Designing a minibinder for a bacterial tRNA-specific adenosine deaminase

The target is a bacterial tRNA-specific adenosine deaminase, and the binder is a helical protein of 89 residues.

Target sequence: MLTDDDKRLMRVAYQEAKAGFDEGGCPIGSVLARNGTIISQGRNQRVQQGDPIAHGEMDALRKAGRQKTYRDTVLYTTLSPCMMCAGTIVQFGIPRVVIGDTKNFGGNEDFLRDRGVEVVLAEDPDCIALMRRFVTEQPELWAEDIAD

Starting design: NEKKEKFEKALNKFAKIAKKEFEKFLEEKKENGEKIDPQEKFRLIYKLIRYIYREAKKYIEKNVDDPELKKYQIKQTFKAREEFFDELQ

Predicted structure:
Amino acid sequence: MLTDDDKRLMRVAYQEAKAGFDEGGCPIGSVLARNGTIISQGRNQRVQQGDPIAHGEMDALRKAGRQKTYRDTVLYTTLSPCMMCAGTIVQFGIPRVVIGDTKNFGGNEDFLRDRGVEVVLAEDPDCIALMRRFVTEQPELWAEDIAD
Amino acid sequence: NEKKEKFEKALNKFAKIAKKEFEKFLEEKKENGEKIDPQEKFRLIYKLIRYIYREAKKYIEKNVDDPELKKYQIKQTFKAREEFFDELQ
Repeated sequence: MLTDDDKRLMRVAYQEAKAGFDEGGCPIGSVLARNGTIISQGRNQRVQQGDPIAHGEMDALRKAGRQKTYRDTVLYTTLSPCMMCAGTIVQFGIPRVVIGDTKNFGGNEDFLRDRGVEVVLAEDPDCIALMRRFVTEQPELWAEDIAD
Repeated sequence: NEKKEKFEKALNKFAKIAKKEFEKFLEEKKENGEKIDPQEKFRLIYKLIRYIYREAKKYIEKNVDDPELKKYQIKQTFKAREEFFDELQ
């Protein structure tokens, strides 16, 4: 169930995605939060920085720096996480993830749930629409992210 | 006009080929009693969108001297890819 904090924080993740889109990159944004307070936020930097593992989730986690624990955090991300990011969520024990868009990409939700992660599907129309534009307008660039 | 009609015909052919390939994938999964892995599905969808994009691009690049026709063709190609994606959701 989406809380008021979830809706607000997804807006922040969306703005990161929009900034990434405007930069010519993959429009995927993420926010790491604790008790409704932002610890960090980031966006996919693969194109912008030439960094193949700098997905939105990874960028947000890097910017959060060292944390004593992640077990009291929530990760907000505009697109369903890839296997790399899903594994990272599990490894750090992040207990809850809120996903903006599973219409354009998905498939690791059950992997997360099977390992004790609460998965909340926001299905945010703005996240879905922005990603849809990207995959349609830049299909070769998107192919690089999904190792096709 | 004749050039626009010819391009739209080619574009519809590319989209039809892509749709047929996706339907074949679904039929094979059904025949084998296999669940559809969402990752496998999305990878195929995006491979087919790239197919439409690449074939249309080859066609568009032949119209170097007519920027208004090129603009039209690019717009129609985006539309075709969006329609393909929507039909599969």

In the starting design, helix 2 lays Pro38, Gln39 and Phe42 against the target loop from Lys103 to Gly107. Tyr46 meets a hydrophobic patch, Arg43 reaches the backbone of Ile146, and Arg50, Tyr53 and Arg54 gather around Pro139 and Glu140. Helix 3 faces the stretch from Arg132 to Glu137, where Asp86 pairs with Arg132. Throughout, residues numbered above 100 are the target's and the rest are the binder's.

All structures and outcomes here come from computer modelling, not from laboratory measurement. Each step alters the parent, the best design so far, and its replacements are carried forward only if the prediction improves.

Step 1. What does Lys3Gln + Arg50Ile do? Prediction: The pair is helpful, and the variant becomes the parent. Arg50 touches Pro139, Glu140 and Ala143 and forms a salt bridge with Asp148, whereas isoleucine touches only Pro139 and Glu140. A compact hydrophobic group may suit the proline ring, but the contacts alone do not explain the gain. Position 3, in helix 1, has no lasting target contact either way.

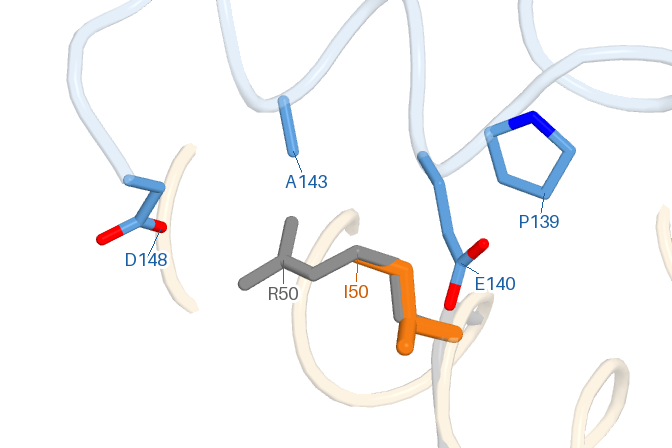
Arg50Ile near Pro139, Glu140 and Asp148, with the old side chain gray, the new one orange and target residues blue. In every panel, a dashed line is a polar contact in that particular model; only those that persist from model to model count as bonds in the text.

Step 2. How does Phe42Ile + Ile49Val fare? Prediction: It weakens binding. Phe42 spans the loop from Lys103 to Gly106, but isoleucine reaches only Phe105. In the same helix, shortening Ile49 removes its contact with Pro139. Both losses of hydrophobic surface could contribute.

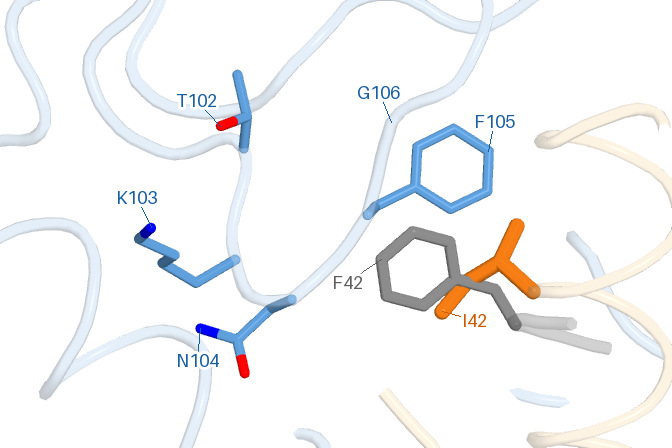
Phe42Ile beside target residues Thr102 to Gly106.

Step 3. What follows from Tyr46Glu + Asp86Asn? Prediction: The combination is very harmful, leaving no reliable placement for the binder. In the parent, Tyr46 hydrogen-bonds to the Asn104 backbone and rests on Val135, Trp142 and Ile146. A carboxylate probably suits that greasy patch poorly, and neutral asparagine cannot keep Asp86's salt bridge with Arg132.

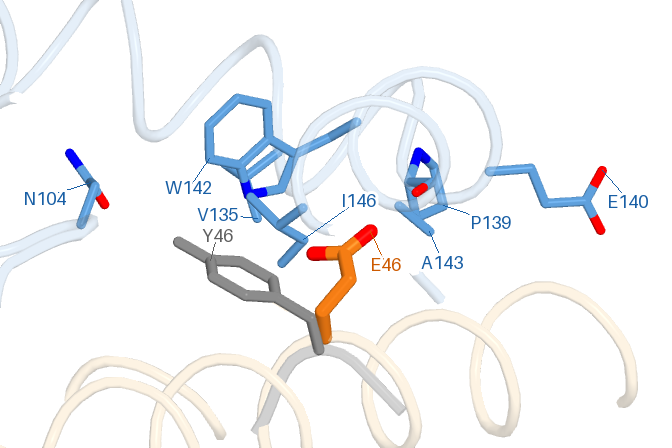
Tyr46Glu near Asn104, Val135, Trp142 and Ile146.

Step 4. What about Arg54His + Phe85Gln? Prediction: This variant binds much more weakly. His54 trades a salt bridge with Glu140 for a hydrogen bond and packing. On helix 3, Phe85 lies against Asn104, Arg132 and Val135, while glutamine only grazes Asn104 and Val135. Weaker charge pairing, poorer packing or both may be responsible.

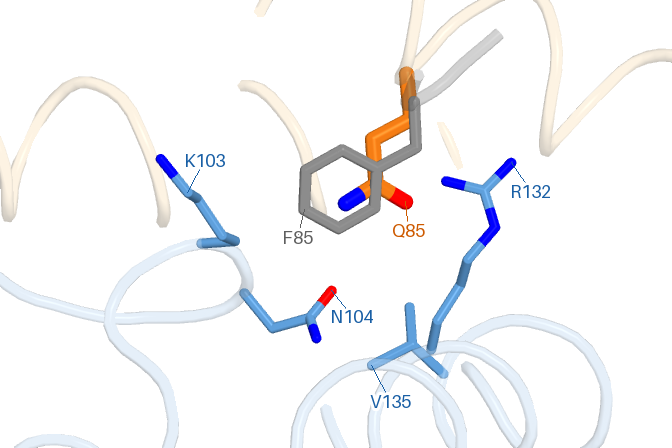
Phe85Gln near Asn104, Arg132 and Val135.

Step 5. How does Phe42Leu + Phe85Leu compare? Prediction: Binding is greatly weakened. Leu42 merely brushes the loop, Leu85 retains only Arg132, and Pro38 and Gln89 lose their loop contacts. Leucine is hydrophobic too, so the loss suggests that reach and shape matter at one or both sites.

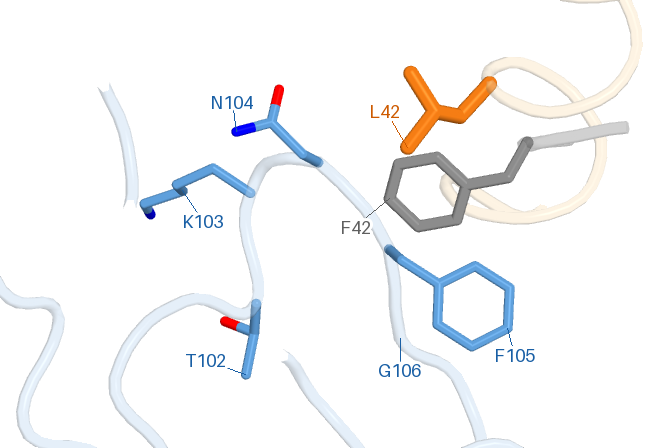
Phe42Leu beside Lys103, Asn104, Phe105 and Gly106.

Step 6. What does Arg81Leu do? Prediction: It strengthens binding and is carried forward. This helix 3 position gives up a hydrogen bond to the Thr136 backbone but still packs against that residue. Elsewhere, Ile50 gains Ala143 and Phe85 loses Asn104. Leucine may cover the threonine without the cost of confining a flexible, charged side chain.

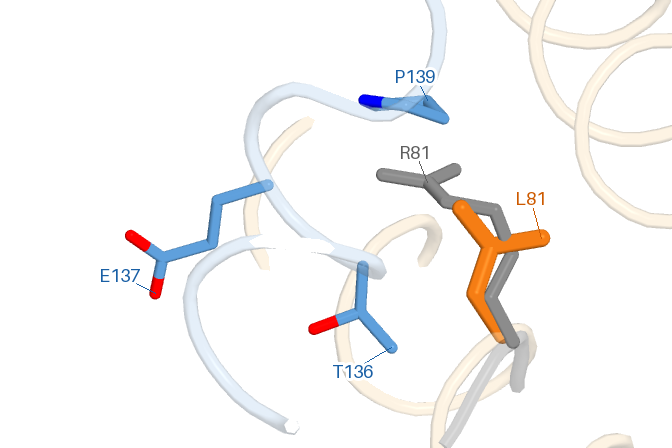
Arg81Leu near Thr136, Glu137 and Pro139.

Step 7. What is the effect of Tyr46Phe + Phe78Gln? Prediction: The pair is harmless but brings no gain, so the parent stays. Phe46 keeps the hydrophobic patch while losing the hydrogen bond to Asn104, which therefore seems dispensable here. Gln78, in helix 3, lies against Glu137 as phenylalanine does.

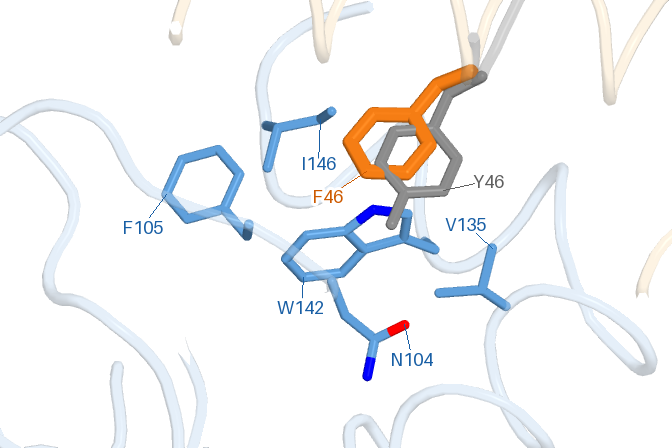
Tyr46Phe near Asn104, Val135, Trp142 and Ile146.

Step 8. How does Phe42Val + Ile49Phe fare? Prediction: It is strongly harmful. Val42 touches only Phe105. The larger Phe49 adds Val135 and Thr136 to its Pro139 contact, but Leu81 loses Thr136 and Arg43 loses a salt bridge that it makes with Asp148 in the parent. Extra bulk at 49 may crowd its neighbors, or simply fail to offset the uncovered loop.

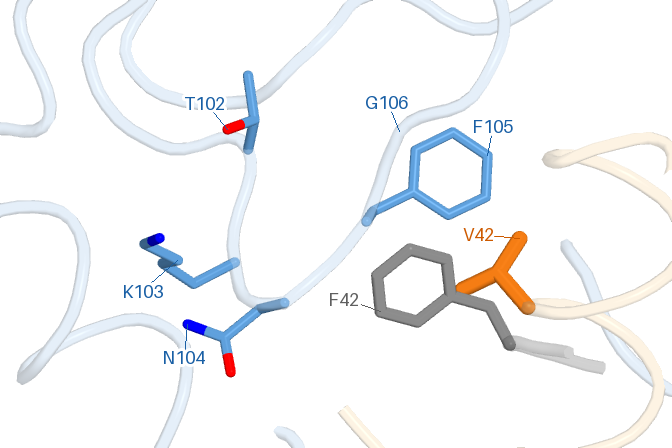
Phe42Val beside target residues Thr102 to Gly106.

Step 9. What happens with Arg43His + Tyr46Leu? Prediction: Binding is far weaker, and the model finds no dependable arrangement. Histidine is shorter than arginine and mostly neutral, so it is unlikely to hold both the Ile146 backbone and Asp148. Leucine also removes the ring from the hydrophobic patch. The two effects cannot be separated.

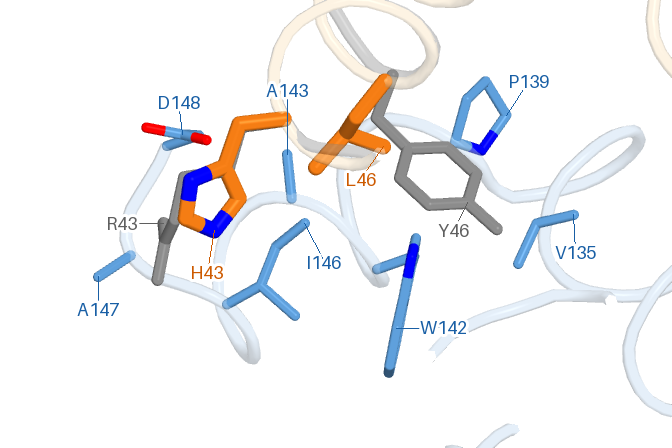
Arg43His + Tyr46Leu, overlaid on the parent's pose, near Val135, Trp142, Ile146 and Asp148.

Step 10. What about Tyr46Phe + Tyr53Phe? Prediction: This pair is very harmful, and the binder's position becomes uncertain. Only two hydroxyl groups are removed. Since Phe46 is tolerated in step 7, suspicion falls on position 53 or on the combination. Tyr53 rests on Pro139 and Glu140, but those contacts do not explain why its hydroxyl would matter.

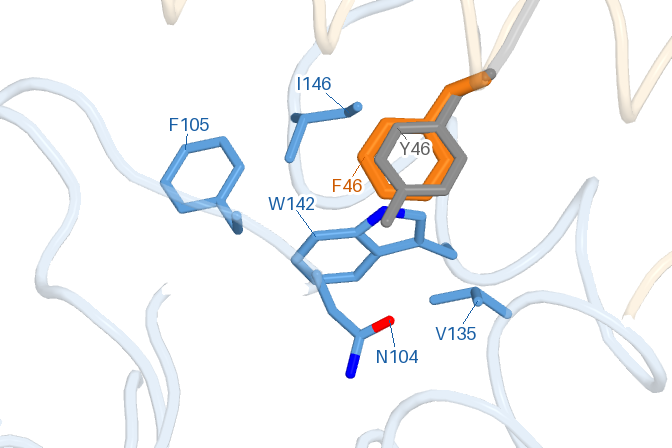
Tyr46Phe, overlaid on the parent's pose, near Asn104, Val135, Trp142 and Ile146.

Step 11. How does Phe42Leu + Arg43Met compare? Prediction: The variant binds more weakly. Leu42 holds only Asn104, and Pro38 and Gln39 lose packing against the loop. Met43 leans on Ile146 but can supply neither arginine's backbone hydrogen bond nor its salt bridge. Either replacement could account for the decline.

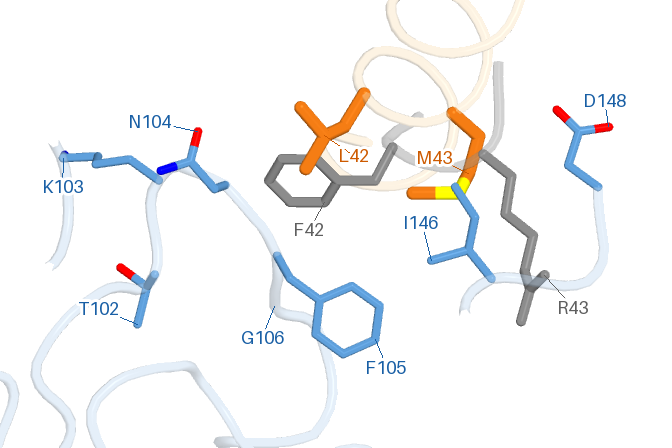
Phe42Leu + Arg43Met near Lys103 to Gly106, Ile146 and Asp148.

Step 12. What does Arg43Glu + Tyr53Phe do? Prediction: It weakens binding severely, with no trustworthy model of the complex. Glutamate would put a negative charge near Asp148, where repulsion is plausible. However, Tyr53Phe also appears in step 10, so charge reversal may not be the whole cause.

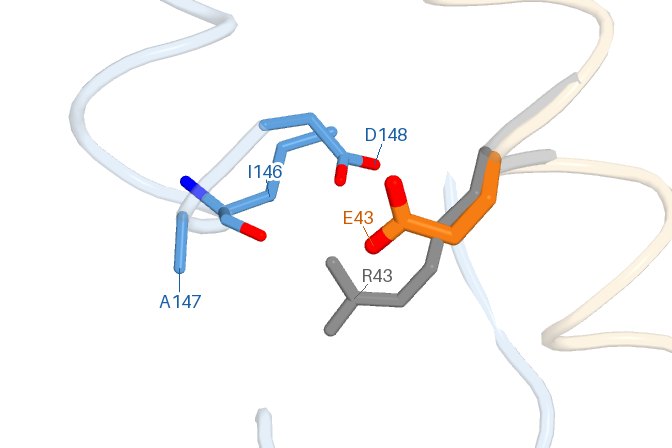
Arg43Glu, overlaid on the parent's pose, near Ile146, Ala147 and Asp148.

Step 13. What follows from Phe78Tyr + Phe85Met? Prediction: Binding is essentially unchanged, and the parent stays. Tyr78 still meets Glu137, and Met85 preserves the packing on Arg132 and Val135. Long, flexible methionine apparently reaches across this surface better than leucine does in step 5.

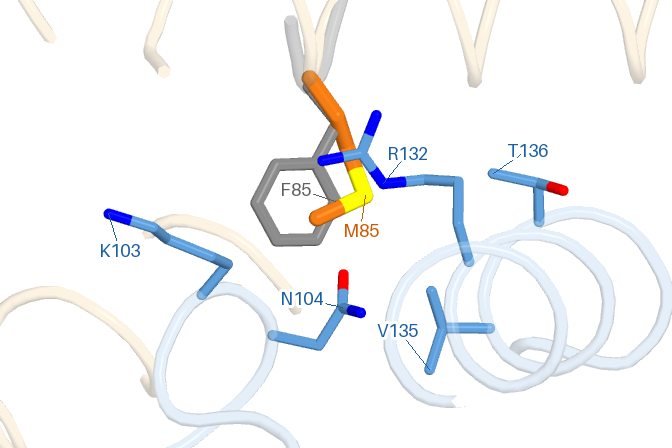
Phe85Met near Arg132, Val135 and Thr136.

Step 14. How does Arg43Asn + Leu81Tyr fare? Prediction: It is strongly harmful. Asn43 touches Ala147 but loses the bonds to Ile146 and Asp148. Tyr81 stays on Thr136, while Gln39 loses its hydrogen bond to Gly106 and Ile49 leaves Pro139. Asparagine may be too short, or tyrosine too bulky.

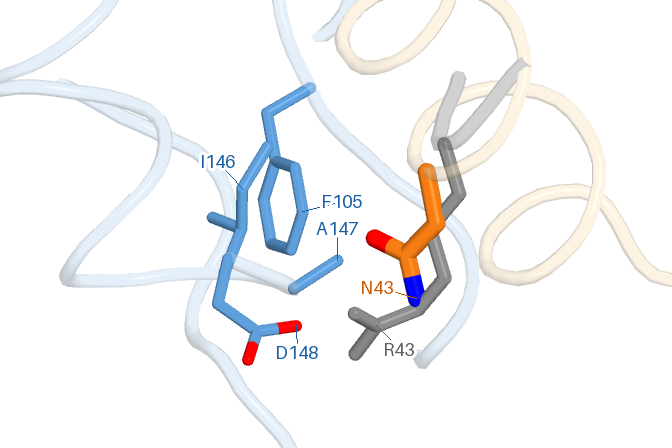
Arg43Asn near Ile146, Ala147 and Asp148.

Step 15. What is the effect of Glu82Lys + Phe85His? Prediction: The pair is neutral and is not kept. On helix 3, Lys82 adds a salt bridge with Glu137. His85 hydrogen-bonds to Asn104 and packs against Arg132, Val135 and Thr136. Meanwhile Arg43 loses its salt bridge with Asp148, so gains and losses may cancel.

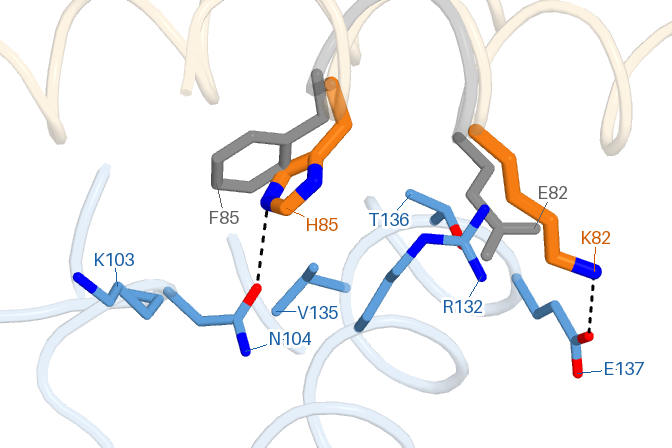
Glu82Lys + Phe85His near Asn104, Arg132, Val135, Thr136 and Glu137.

Step 16. What about Pro38Val + Glu82Ser? Prediction: This variant binds more tightly and becomes the parent. Val38 covers Gly106 as well as the Gly107 that proline touches; glycines leave backbone exposed for close packing. Ser82 only skims Arg132 and Thr136, where glutamate packs, but removes a negative charge near Glu137. Either replacement could supply the benefit.

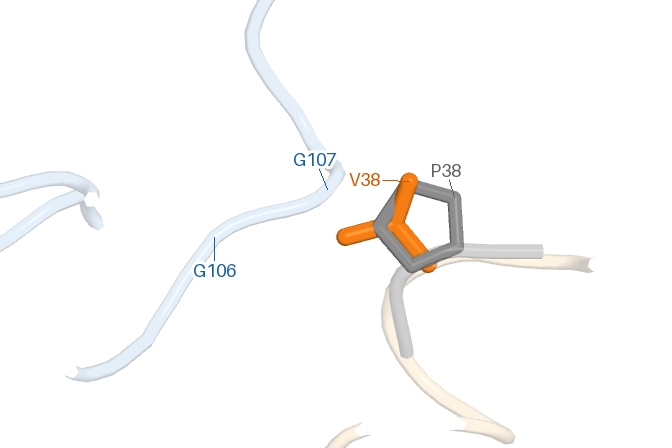
Pro38Val beside Gly106 and Gly107.

Step 17. What happens with Tyr46Gly + Ile50Arg? Prediction: The pair is harmless, though no improvement, and is set aside. Gly46 has no lasting target contact. Arg50 extends from Pro139 to Glu140 and Ala143 and restores its salt bridge with Asp148. That may compensate, although the contacts do not readily explain how an entire ring can be spared.

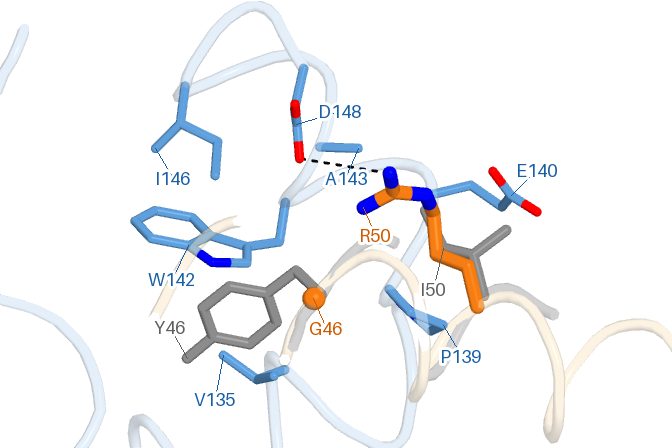
Tyr46Gly + Ile50Arg near Val135, Pro139, Glu140, Trp142, Ile146 and Asp148.

Step 18. What does Phe85Met do alone? Prediction: It makes no appreciable difference, so phenylalanine stays. In this parent Phe85 touches only Arg132. Methionine adds Val135, and Ser82 gains a backbone hydrogen bond to Arg132. As in step 13, the two side chains seem interchangeable.

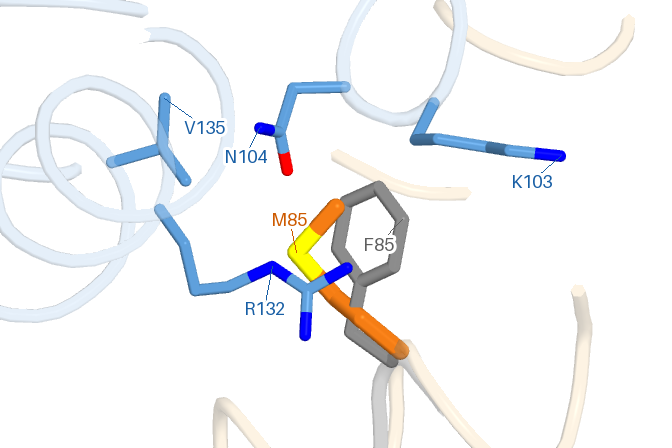
Phe85Met near Asn104, Arg132 and Val135.

Step 19. How does Lys47Arg compare? Prediction: Binding stays about the same, and the replacement is not kept. Lys47, in helix 2, makes no persistent target contact, and arginine only brushes Asp148. The charge is conserved, and the position is probably too peripheral for the swap to matter.

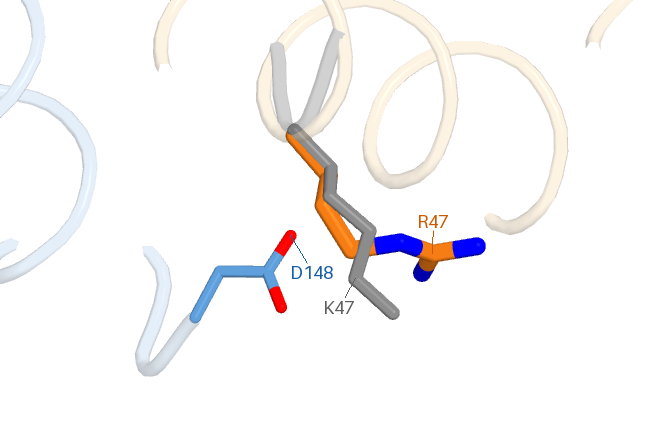
Lys47Arg near Asp148.

The best design comes from step 16 and carries Lys3Gln + Pro38Val + Arg50Ile + Arg81Leu + Glu82Ser. It is predicted to bind much more tightly than the starting design, with a confidently modelled interface.

Final design: NEQKEKFEKALNKFAKIAKKEFEKFLEEKKENGEKIDVQEKFRLIYKLIIYIYREAKKYIEKNVDDPELKKYQIKQTFKALSEFFDELQ

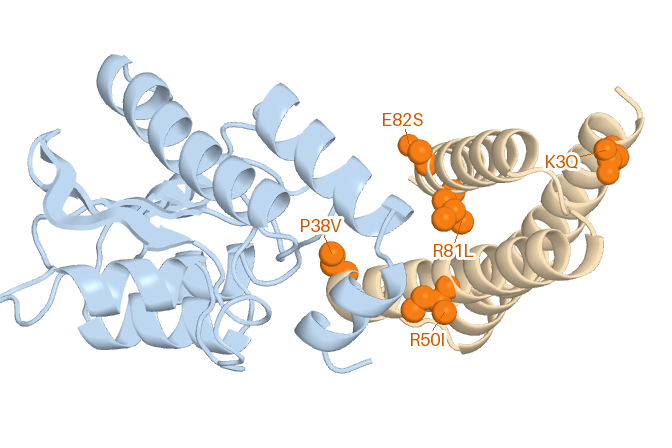
The final complex, with the target pale blue, the binder pale orange and side chains that differ from the start as orange spheres.

What does this target want from a binder? On helix 2, the predictions favor Phe42 spread across the Lys103 to Gly106 loop, Arg43 reaching Ile146 and Asp148, and Tyr53 beside Pro139 and Glu140. Every variant altering these positions is predicted to bind more weakly, though each also carries a second replacement. Tyrosine or phenylalanine at 46 suits the Val135, Trp142 and Ile146 patch, with glycine tolerated alongside Arg50.

The predictions also favor modest hydrophobic side chains around this core: most clearly Leu81 against Thr136, and more tentatively Val38 against the glycines and Ile49 and Ile50 against Pro139. Position 85 accepts phenylalanine, methionine or, alongside Lys82, histidine, and position 78 is permissive. The salt bridges from Arg54 to Glu140 and from Asp86 to Arg132 are worth keeping, although neither is tested alone.

They argue against smaller aliphatic residues at 42, loss of arginine at 43, glutamate or leucine at 46, phenylalanine at 53, and glutamine or leucine at 85. Adding a salt bridge or hydrogen bond does not by itself ensure a better prediction.